# Mutating a nanobody against sponge profilin

The surface this nanobody covers on profilin from Heteroscleromorpha is mostly helical. Helices from near the two ends of the chain present alanine, valine, methionine and tyrosine side chains among several lysines and an arginine.

Target sequence: MSISKKEKWQRYVDDALLKTEQVTMAAIHGLDGEAWATSDGFNVTTEQVAKLVTCITGDTTTLKKSGIKVGNRSYILLRDDPGRSVYGRKGADSGVCVVKTKRALLIGVYGVGVQPGNCNAVMEKMADYLIEHGL

Starting nanobody: QVQLVESGGGLVRPGGSLRLSCAASGSISDLWILGWYRQAPGKQRELVARIFSVDITKYADSVKGRFTISRDNAKNAVYLQMNSLKPEDTAVYYCNALDLRGLVEDYWGQGTQVTVSS

Co-folded model of the target and the binder:
Amino acid sequence: MSISKKEKWQRYVDDALLKTEQVTMAAIHGLDGEAWATSDGFNVTTEQVAKLVTCITGDTTTLKKSGIKVGNRSYILLRDDPGRSVYGRKGADSGVCVVKTKRALLIGVYGVGVQPGNCNAVMEKMADYLIEHGL
Amino acid sequence: QVQLVESGGGLVRPGGSLRLSCAASGSISDLWILGWYRQAPGKQRELVARIFSVDITKYADSVKGRFTISRDNAKNAVYLQMNSLKPEDTAVYYCNALDLRGLVEDYWGQGTQVTVSS
Repeated sequence: MSISKKEKWQRYVDDALLKTEQVTMAAIHGLDGEAWATSDGFNVTTEQVAKLVTCITGDTTTLKKSGIKVGNRSYILLRDDPGRSVYGRKGADSGVCVVKTKRALLIGVYGVGVQPGNCNAVMEKMADYLIEHGL
Repeated sequence: QVQLVESGGGLVRPGGSLRLSCAASGSISDLWILGWYRQAPGKQRELVARIFSVDITKYADSVKGRFTISRDNAKNAVYLQMNSLKPEDTAVYYCNALDLRGLVEDYWGQGTQVTVSS
């Protein structure tokens, strides 16, 4: 991946997702697990991405038992949209939205002060935009 | 590429109202963030209001309750309704847009002057 391509993906994280203030930390990975961009301190592993892609494209039942794990965070699975996304929560104030596009996996978490629906809407809208443009 | 042109600025007395308009030369339906910033003499440019593609709005604390941002995708326009204007609202107001296409790009208008004075 070229330097300009990685810089472009980092701007999607920093200047689009985080700038909304509805996504606290975010990462964008290729479907092969490679990190294209991540917010500071949000270290989603290749193994975590591979499991999420497999579950989203196949059967999310495993996530009901294991939870959604991203970096050092774990969330209870609340909802899924087969082939597209999974949503999780941790306590009253924290959650995760994972959305698959044609070429990428978008991962966003939120914490205190953010409405869960707002984070989800932002992540889903970004995914729609990327899919419309072949990504 | 989007070109932005602001209008609606002027001189108004304290307590008055103005409505700023920002006309875009291209489609704004896919723009991710639209917003208004302002810059008073001798100060740094500051955020006034933003509206996101998912219709979430954000306001600076100093204008909350007095200003309303809105958009009209059919007219390719963004608006800032400013009520209960105060002398400290005096500034050049800039329209701003963020486009996700290609590189993530900020577009800025040339600004419109708002003066709140007796």

Every structure and outcome here is computed, and none has been checked by experiment. Nanobody numbering simply follows the chain.

At the start, binder Trp32 in CDR1 rests against target Ala16, Val122, Lys125 and Met126, while binder Leu100 in CDR3 meets target Tyr12, Met126 and Tyr129. Each variant is built on and compared with the reference, the best design so far.

## K58N/L103D/V104I

Problem: Should we worry that K58N/L103D/V104I wrecks predicted binding?

Solution: No, it is expected to enhance it. In CDR3, Asp103 forms a salt bridge with target Lys8, where leucine only packed. Ile104 keeps valine's contacts with target Arg11 and Tyr12 and adds a backbone hydrogen bond to Arg11. In CDR2, Asn58 only grazes the target, as lysine did. Binder Asp106 also gains a salt bridge to target Arg11, and binder Leu100 reaches target Ala16. Better charge pairing plausibly helps, though no mutation can be credited alone. This variant becomes the reference.

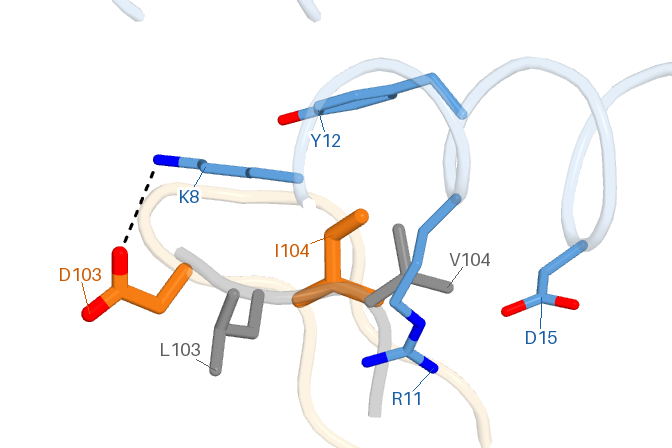
V104I and L103D beside target Lys8, Arg11, Tyr12 and Asp15, with old side chains gray, new ones orange and target residues blue. Throughout, dashed lines are the polar contacts of just the one model drawn; a bond that most other predictions lack is treated as absent in the text.

## G102Y

Problem: Is G102Y deleterious to modelled binding?

Solution: No, it is predicted to be roughly neutral. This CDR3 position trades glycine's backbone hydrogen bond to target Lys8 for packing against target His133. Loss and gain may cancel, and the reference stands.

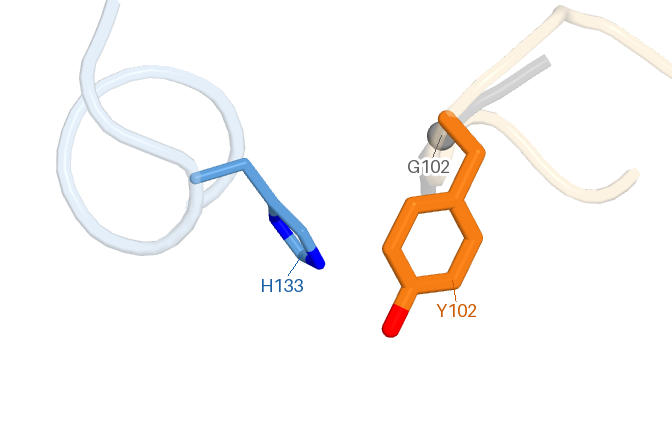
G102Y beside target His133.

## I104R

Problem: Does the I104R variant lose predicted affinity?

Solution: Yes, computed affinity falls. Arginine merely brushes target Arg11, giving up isoleucine's packing and backbone hydrogen bond. The salt bridge from binder Asp106 also disappears, as do contacts from binder Leu100 and Gly102. A positive charge probably sits poorly beside the target's own arginine, and Ile104 stays.

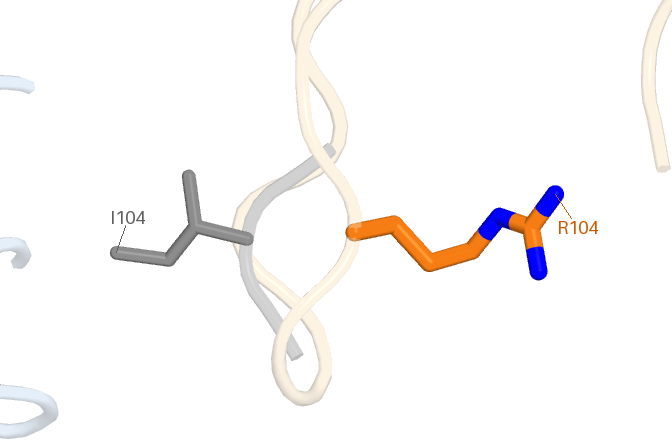
I104R, with the old binder laid onto the new pose and no target residue near enough to draw.

## L31E

Problem: Is the L31E variant expected to bind more tightly than the reference?

Solution: No, far less tightly in the prediction. Leu31 in CDR1 has no steady target contact, whereas glutamate touches target Gln115 in a different binding pose. Leucine may support the loop carrying binder Trp32, but the contacts do not establish this.

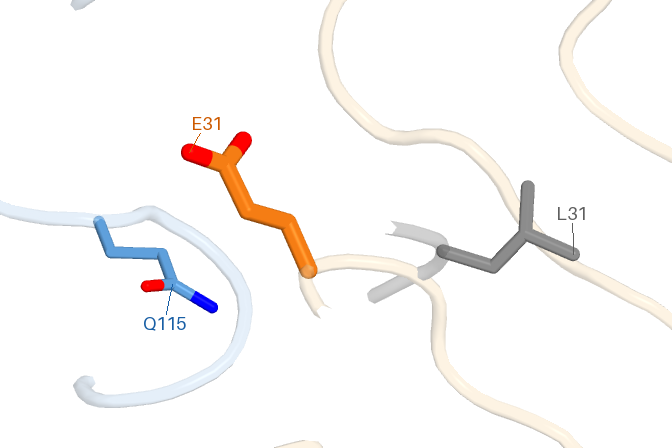
L31E beside target Gln115, with the old binder laid onto the new pose.

## V54K/I56Q/D103N

Problem: Does V54K/I56Q/D103N strengthen or weaken the modelled complex?

Solution: It is predicted to weaken it greatly. In CDR2, Lys54 loses valine's packing against target Val122 and Lys125, and Gln56 leaves target Gln22 to hydrogen-bond with the backbone of target Ala16. Neutral Asn103 loses the salt bridge to target Lys8, and the pose shifts. A more positive binder may suit this lysine-rich surface badly, but the three effects cannot be separated.

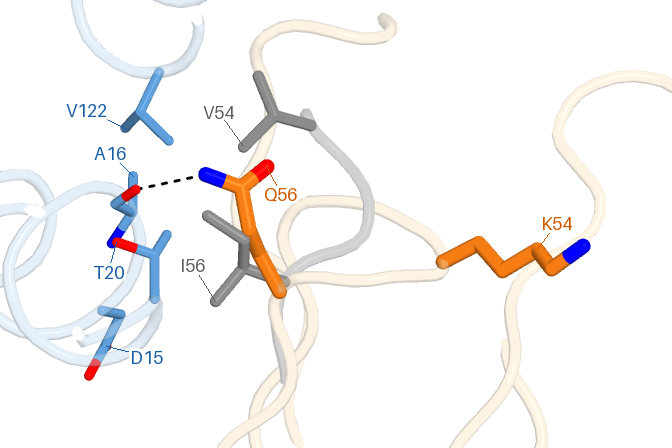
I56Q and V54K with target Asp15, Ala16, Thr20 and Val122, the old binder overlaid on the new pose.

## I56S

Problem: Is there reason to fear that I56S spoils predicted binding?

Solution: Yes, binding is predicted to worsen. Isoleucine lies against target Gln22, which the smaller serine hardly reaches. Binder Ser53 gains contact with target Lys125, but binder Gly102 loses its hydrogen bond to target Lys8. Lost packing may contribute to the decline.

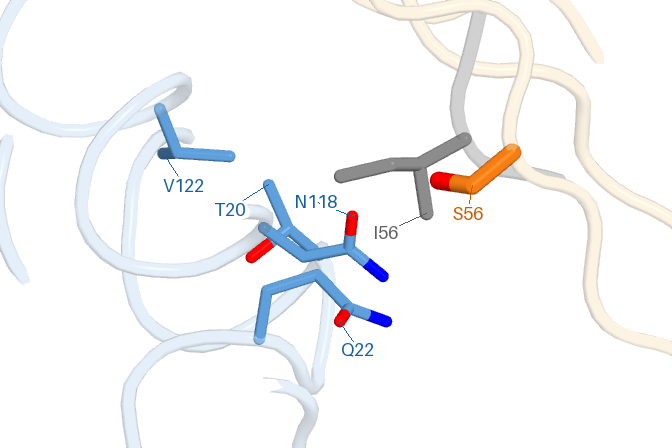
I56S among target Thr20, Gln22, Asn118 and Val122.

## L31N/G102L/D106V

Problem: Is L31N/G102L/D106V harmful to computed binding?

Solution: Yes, it is predicted to be severely harmful. The variant cannot be placed reliably, so its contacts are unknown. Valine cannot keep the salt bridge from CDR3 Asp106 to target Arg11, and leucine may constrain the backbone where binder Gly102 bonded to target Lys8. Replacing binder Leu31 could also contribute, despite its lack of steady contact.

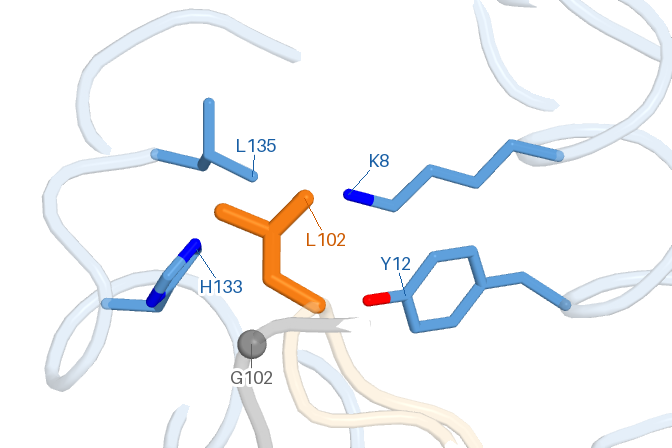
G102L laid onto the earlier design's pose, near target Lys8, Tyr12, His133 and Leu135.

## F52N

Problem: Does the F52N variant give up modelled affinity?

Solution: Yes, the predicted loss is large. Phe52 in CDR2 lays its ring against target Lys19 and Thr20, and with asparagine no dependable pose emerges. A small polar amide probably cannot replace that broad nonpolar surface.

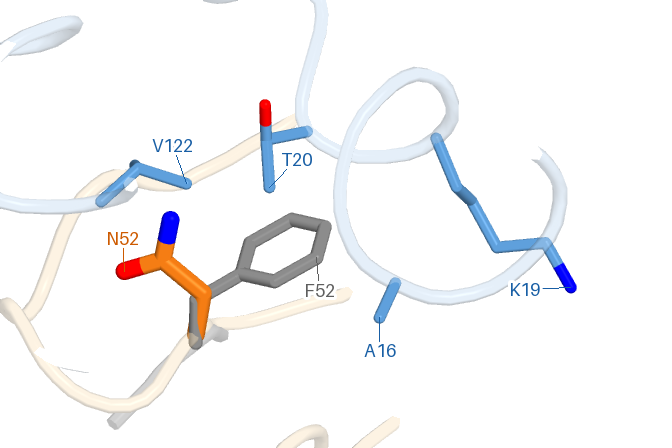
F52N laid onto the earlier design's pose, near target Ala16, Lys19, Thr20 and Val122.

## I56Q

Problem: Is I56Q alone predicted to give tighter binding than the reference?

Solution: No, computed binding is looser. Glutamine swaps contact with target Gln22 for packing against target Asn118 and a hydrogen bond to its backbone. Meanwhile, binder Phe52 and Val54 lose contact with target Lys19 and Lys125, respectively. The new bond apparently does not repay these losses.

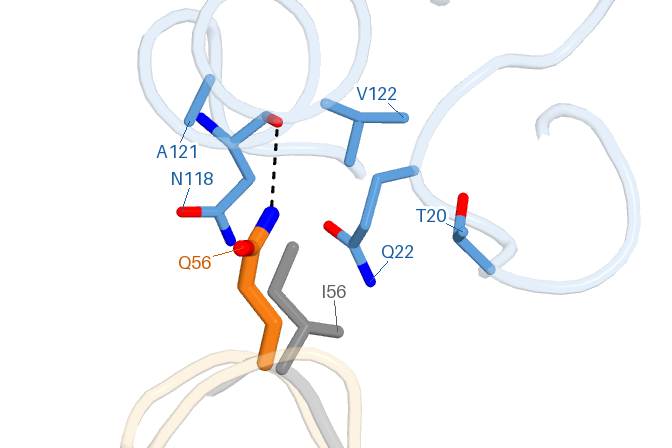
I56Q among target Thr20, Gln22, Asn118, Ala121 and Val122.

## D106A

Problem: Does D106A make the predicted complex stronger or weaker?

Solution: Much weaker, by prediction, with no trustworthy pose. Alanine removes the carboxylate that pairs with target Arg11. Because this mutation comes alone, it suggests that the salt bridge helps anchor CDR3.

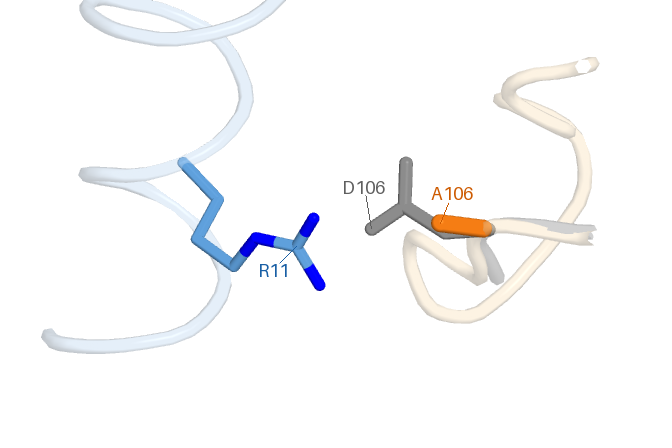
D106A laid onto the earlier design's pose, beside target Arg11.

## R50Y

Problem: Should we be concerned that R50Y ruins modelled binding?

Solution: Yes, binding is expected to worsen sharply. Arg50 in CDR2 lies close to target Lys19, a like charge, but also packs against it. Tyrosine removes the apparent repulsion yet yields no reliable pose. Arginine's reach and flexibility may be worth more than its charge costs.

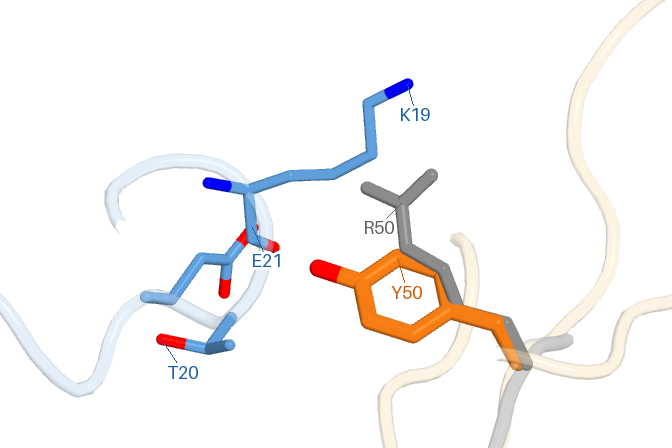
R50Y laid onto the earlier design's pose, near target Lys19, Thr20 and Glu21.

## D106I

Problem: Is D106I deleterious to predicted binding?

Solution: Yes, the computed damage is large, and the binder's placement becomes uncertain. Isoleucine is bulkier than alanine but equally unable to form a salt bridge with target Arg11. Nonpolar bulk seems no substitute for aspartate's charge.

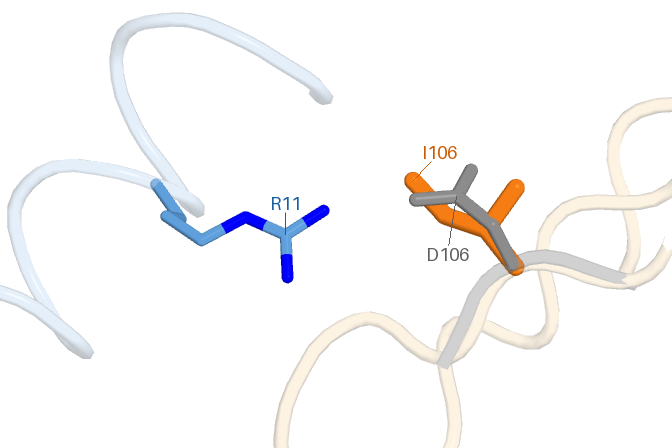
D106I laid onto the earlier design's pose, beside target Arg11.

## I56Y

Problem: Does the I56Y variant lose computed affinity?

Solution: Yes, affinity is predicted to drop. Tyrosine keeps isoleucine's contact with target Gln22 and adds target Asn118. The contacts do not explain the decline, a reminder that touching more of the target need not help.

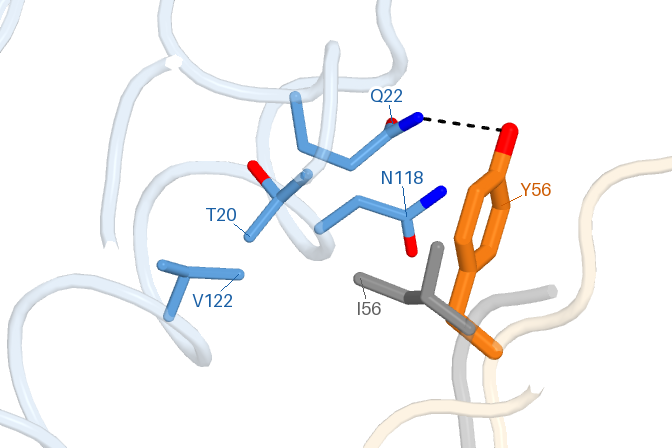
I56Y among target Thr20, Gln22, Asn118 and Val122.

## I56F

Problem: Is the I56F variant modelled to bind more tightly than the reference?

Solution: No, it is expected to bind less tightly. Phenylalanine reaches target Asn118 and Val122 as well as Gln22, but binder Ile104 loses its backbone hydrogen bond to target Arg11. With small, polar and aromatic replacements all falling short, the site may prefer isoleucine's compact, branched shape.

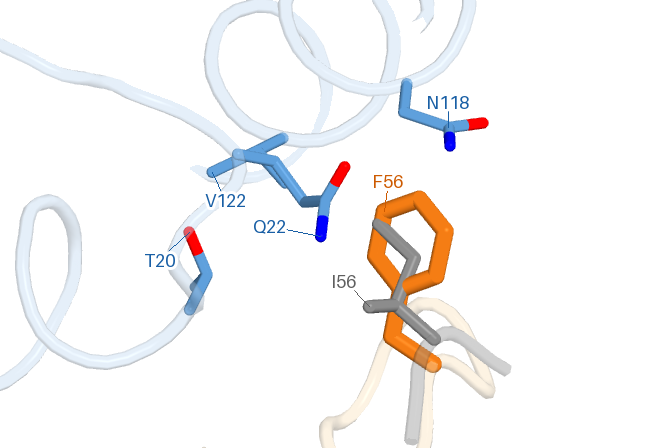
I56F among target Thr20, Gln22, Asn118 and Val122.

## D106P

Problem: Does D106P strengthen or weaken the computed complex?

Solution: It is predicted to weaken it. Proline makes no steady target contact, and the salt bridge to target Arg11 is again lost, which probably explains the decline. Why it costs less than alanine or isoleucine is unclear from the contacts.

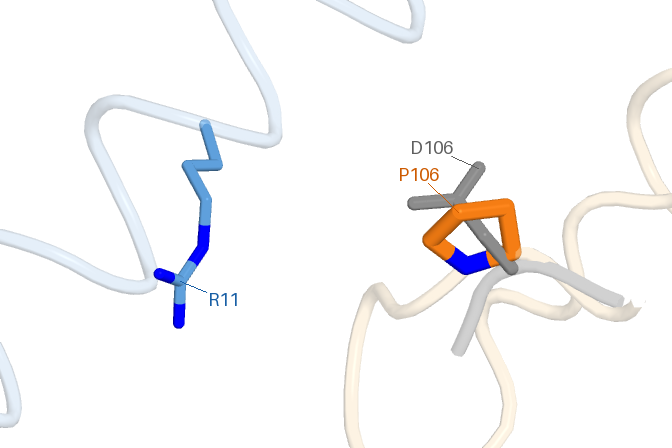
D106P beside target Arg11.

## I33L

Problem: Should we worry that I33L undermines predicted binding?

Solution: No, it is expected to improve it. Both isoleucine and leucine at this CDR1 position only skim target Asp15 and Lys19. Elsewhere, the backbone hydrogen bond of binder Gly102 moves from target Lys8 to Tyr12. A subtle adjustment of fit is possible, but the contacts offer no clear cause. Leu33 joins the reference.

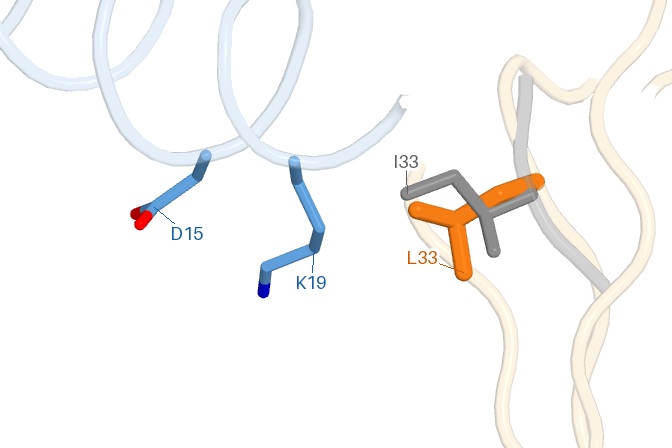
I33L beside target Asp15 and Lys19.

## V54E

Problem: Is V54E detrimental to modelled binding?

Solution: No, it is predicted to be advantageous. Glutamate gives up valine's contact with target Lys125 and makes no steady one itself. However, binder Phe52 gains target Val122 and Lys125, and binder Leu33 settles against target Lys19. Binder Trp32 loses target Val122 and Tyr129, and binder Asp30 loses a backbone hydrogen bond to that tyrosine. The benefit may come from this repacking or from negative charge near a positive surface. Glu54 is carried forward.

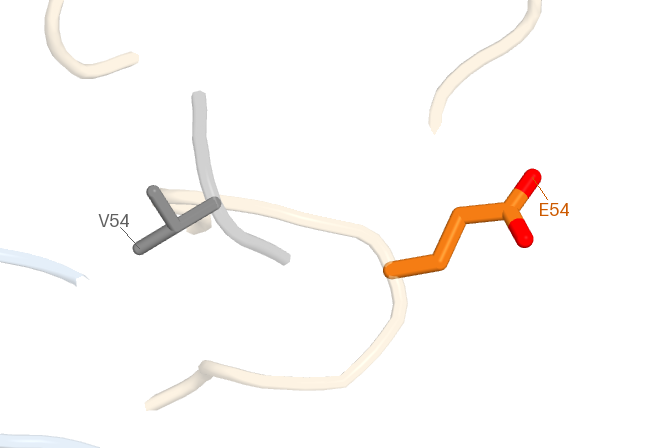
V54E, with the old binder laid onto the new pose and no target residue near enough to draw.

## The final design

The best design carries I33L/V54E/K58N/L103D/V104I. It is predicted to bind far better than the starting nanobody, and its interface is modelled with confidence.

Final nanobody: QVQLVESGGGLVRPGGSLRLSCAASGSISDLWLLGWYRQAPGKQRELVARIFSEDITNYADSVKGRFTISRDNAKNAVYLQMNSLKPEDTAVYYCNALDLRGDIEDYWGQGTQVTVSS

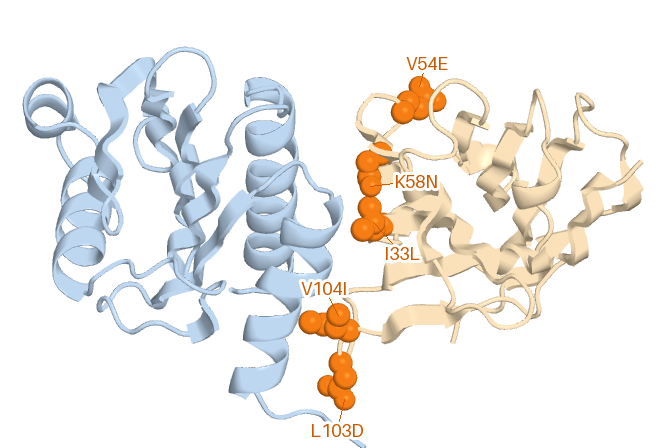
The whole final complex, with the target pale blue, the binder pale orange and side chains that differ from the start as orange spheres.

## What this profilin wants from a binder

The predictions favor a nonpolar center. Binder Trp32 and Leu100, never varied, both cover target Met126, and binder Leu98 meets target Asp15 and Ala16. Aromatic Phe52 spans target Thr20, Val122 and Lys125. Branched aliphatic side chains suit binder position 56, against target Gln22 and Asn118, and position 104, against target Lys8, Arg11 and Tyr12.

Around that center, they favor matched charges, above all binder Asp106 with target Arg11. Binder Arg50 is worth keeping: it finally bonds to the backbone of target Lys19 and pairs with target Glu21, which also hydrogen-bonds with binder Asn58. Leucine at binder position 33 and glutamate at 54 help for less obvious reasons. Binder Asp103 ends up against target Ser2 and Ile3, so its earlier salt bridge may be dispensable.

The predictions argue against removing the binder's charge at 106, putting arginine at 104 or glutamate at 31, and replacing Phe52 with asparagine or Arg50 with tyrosine. They also disfavor small, polar or aromatic replacements for Ile56, even those that add contacts.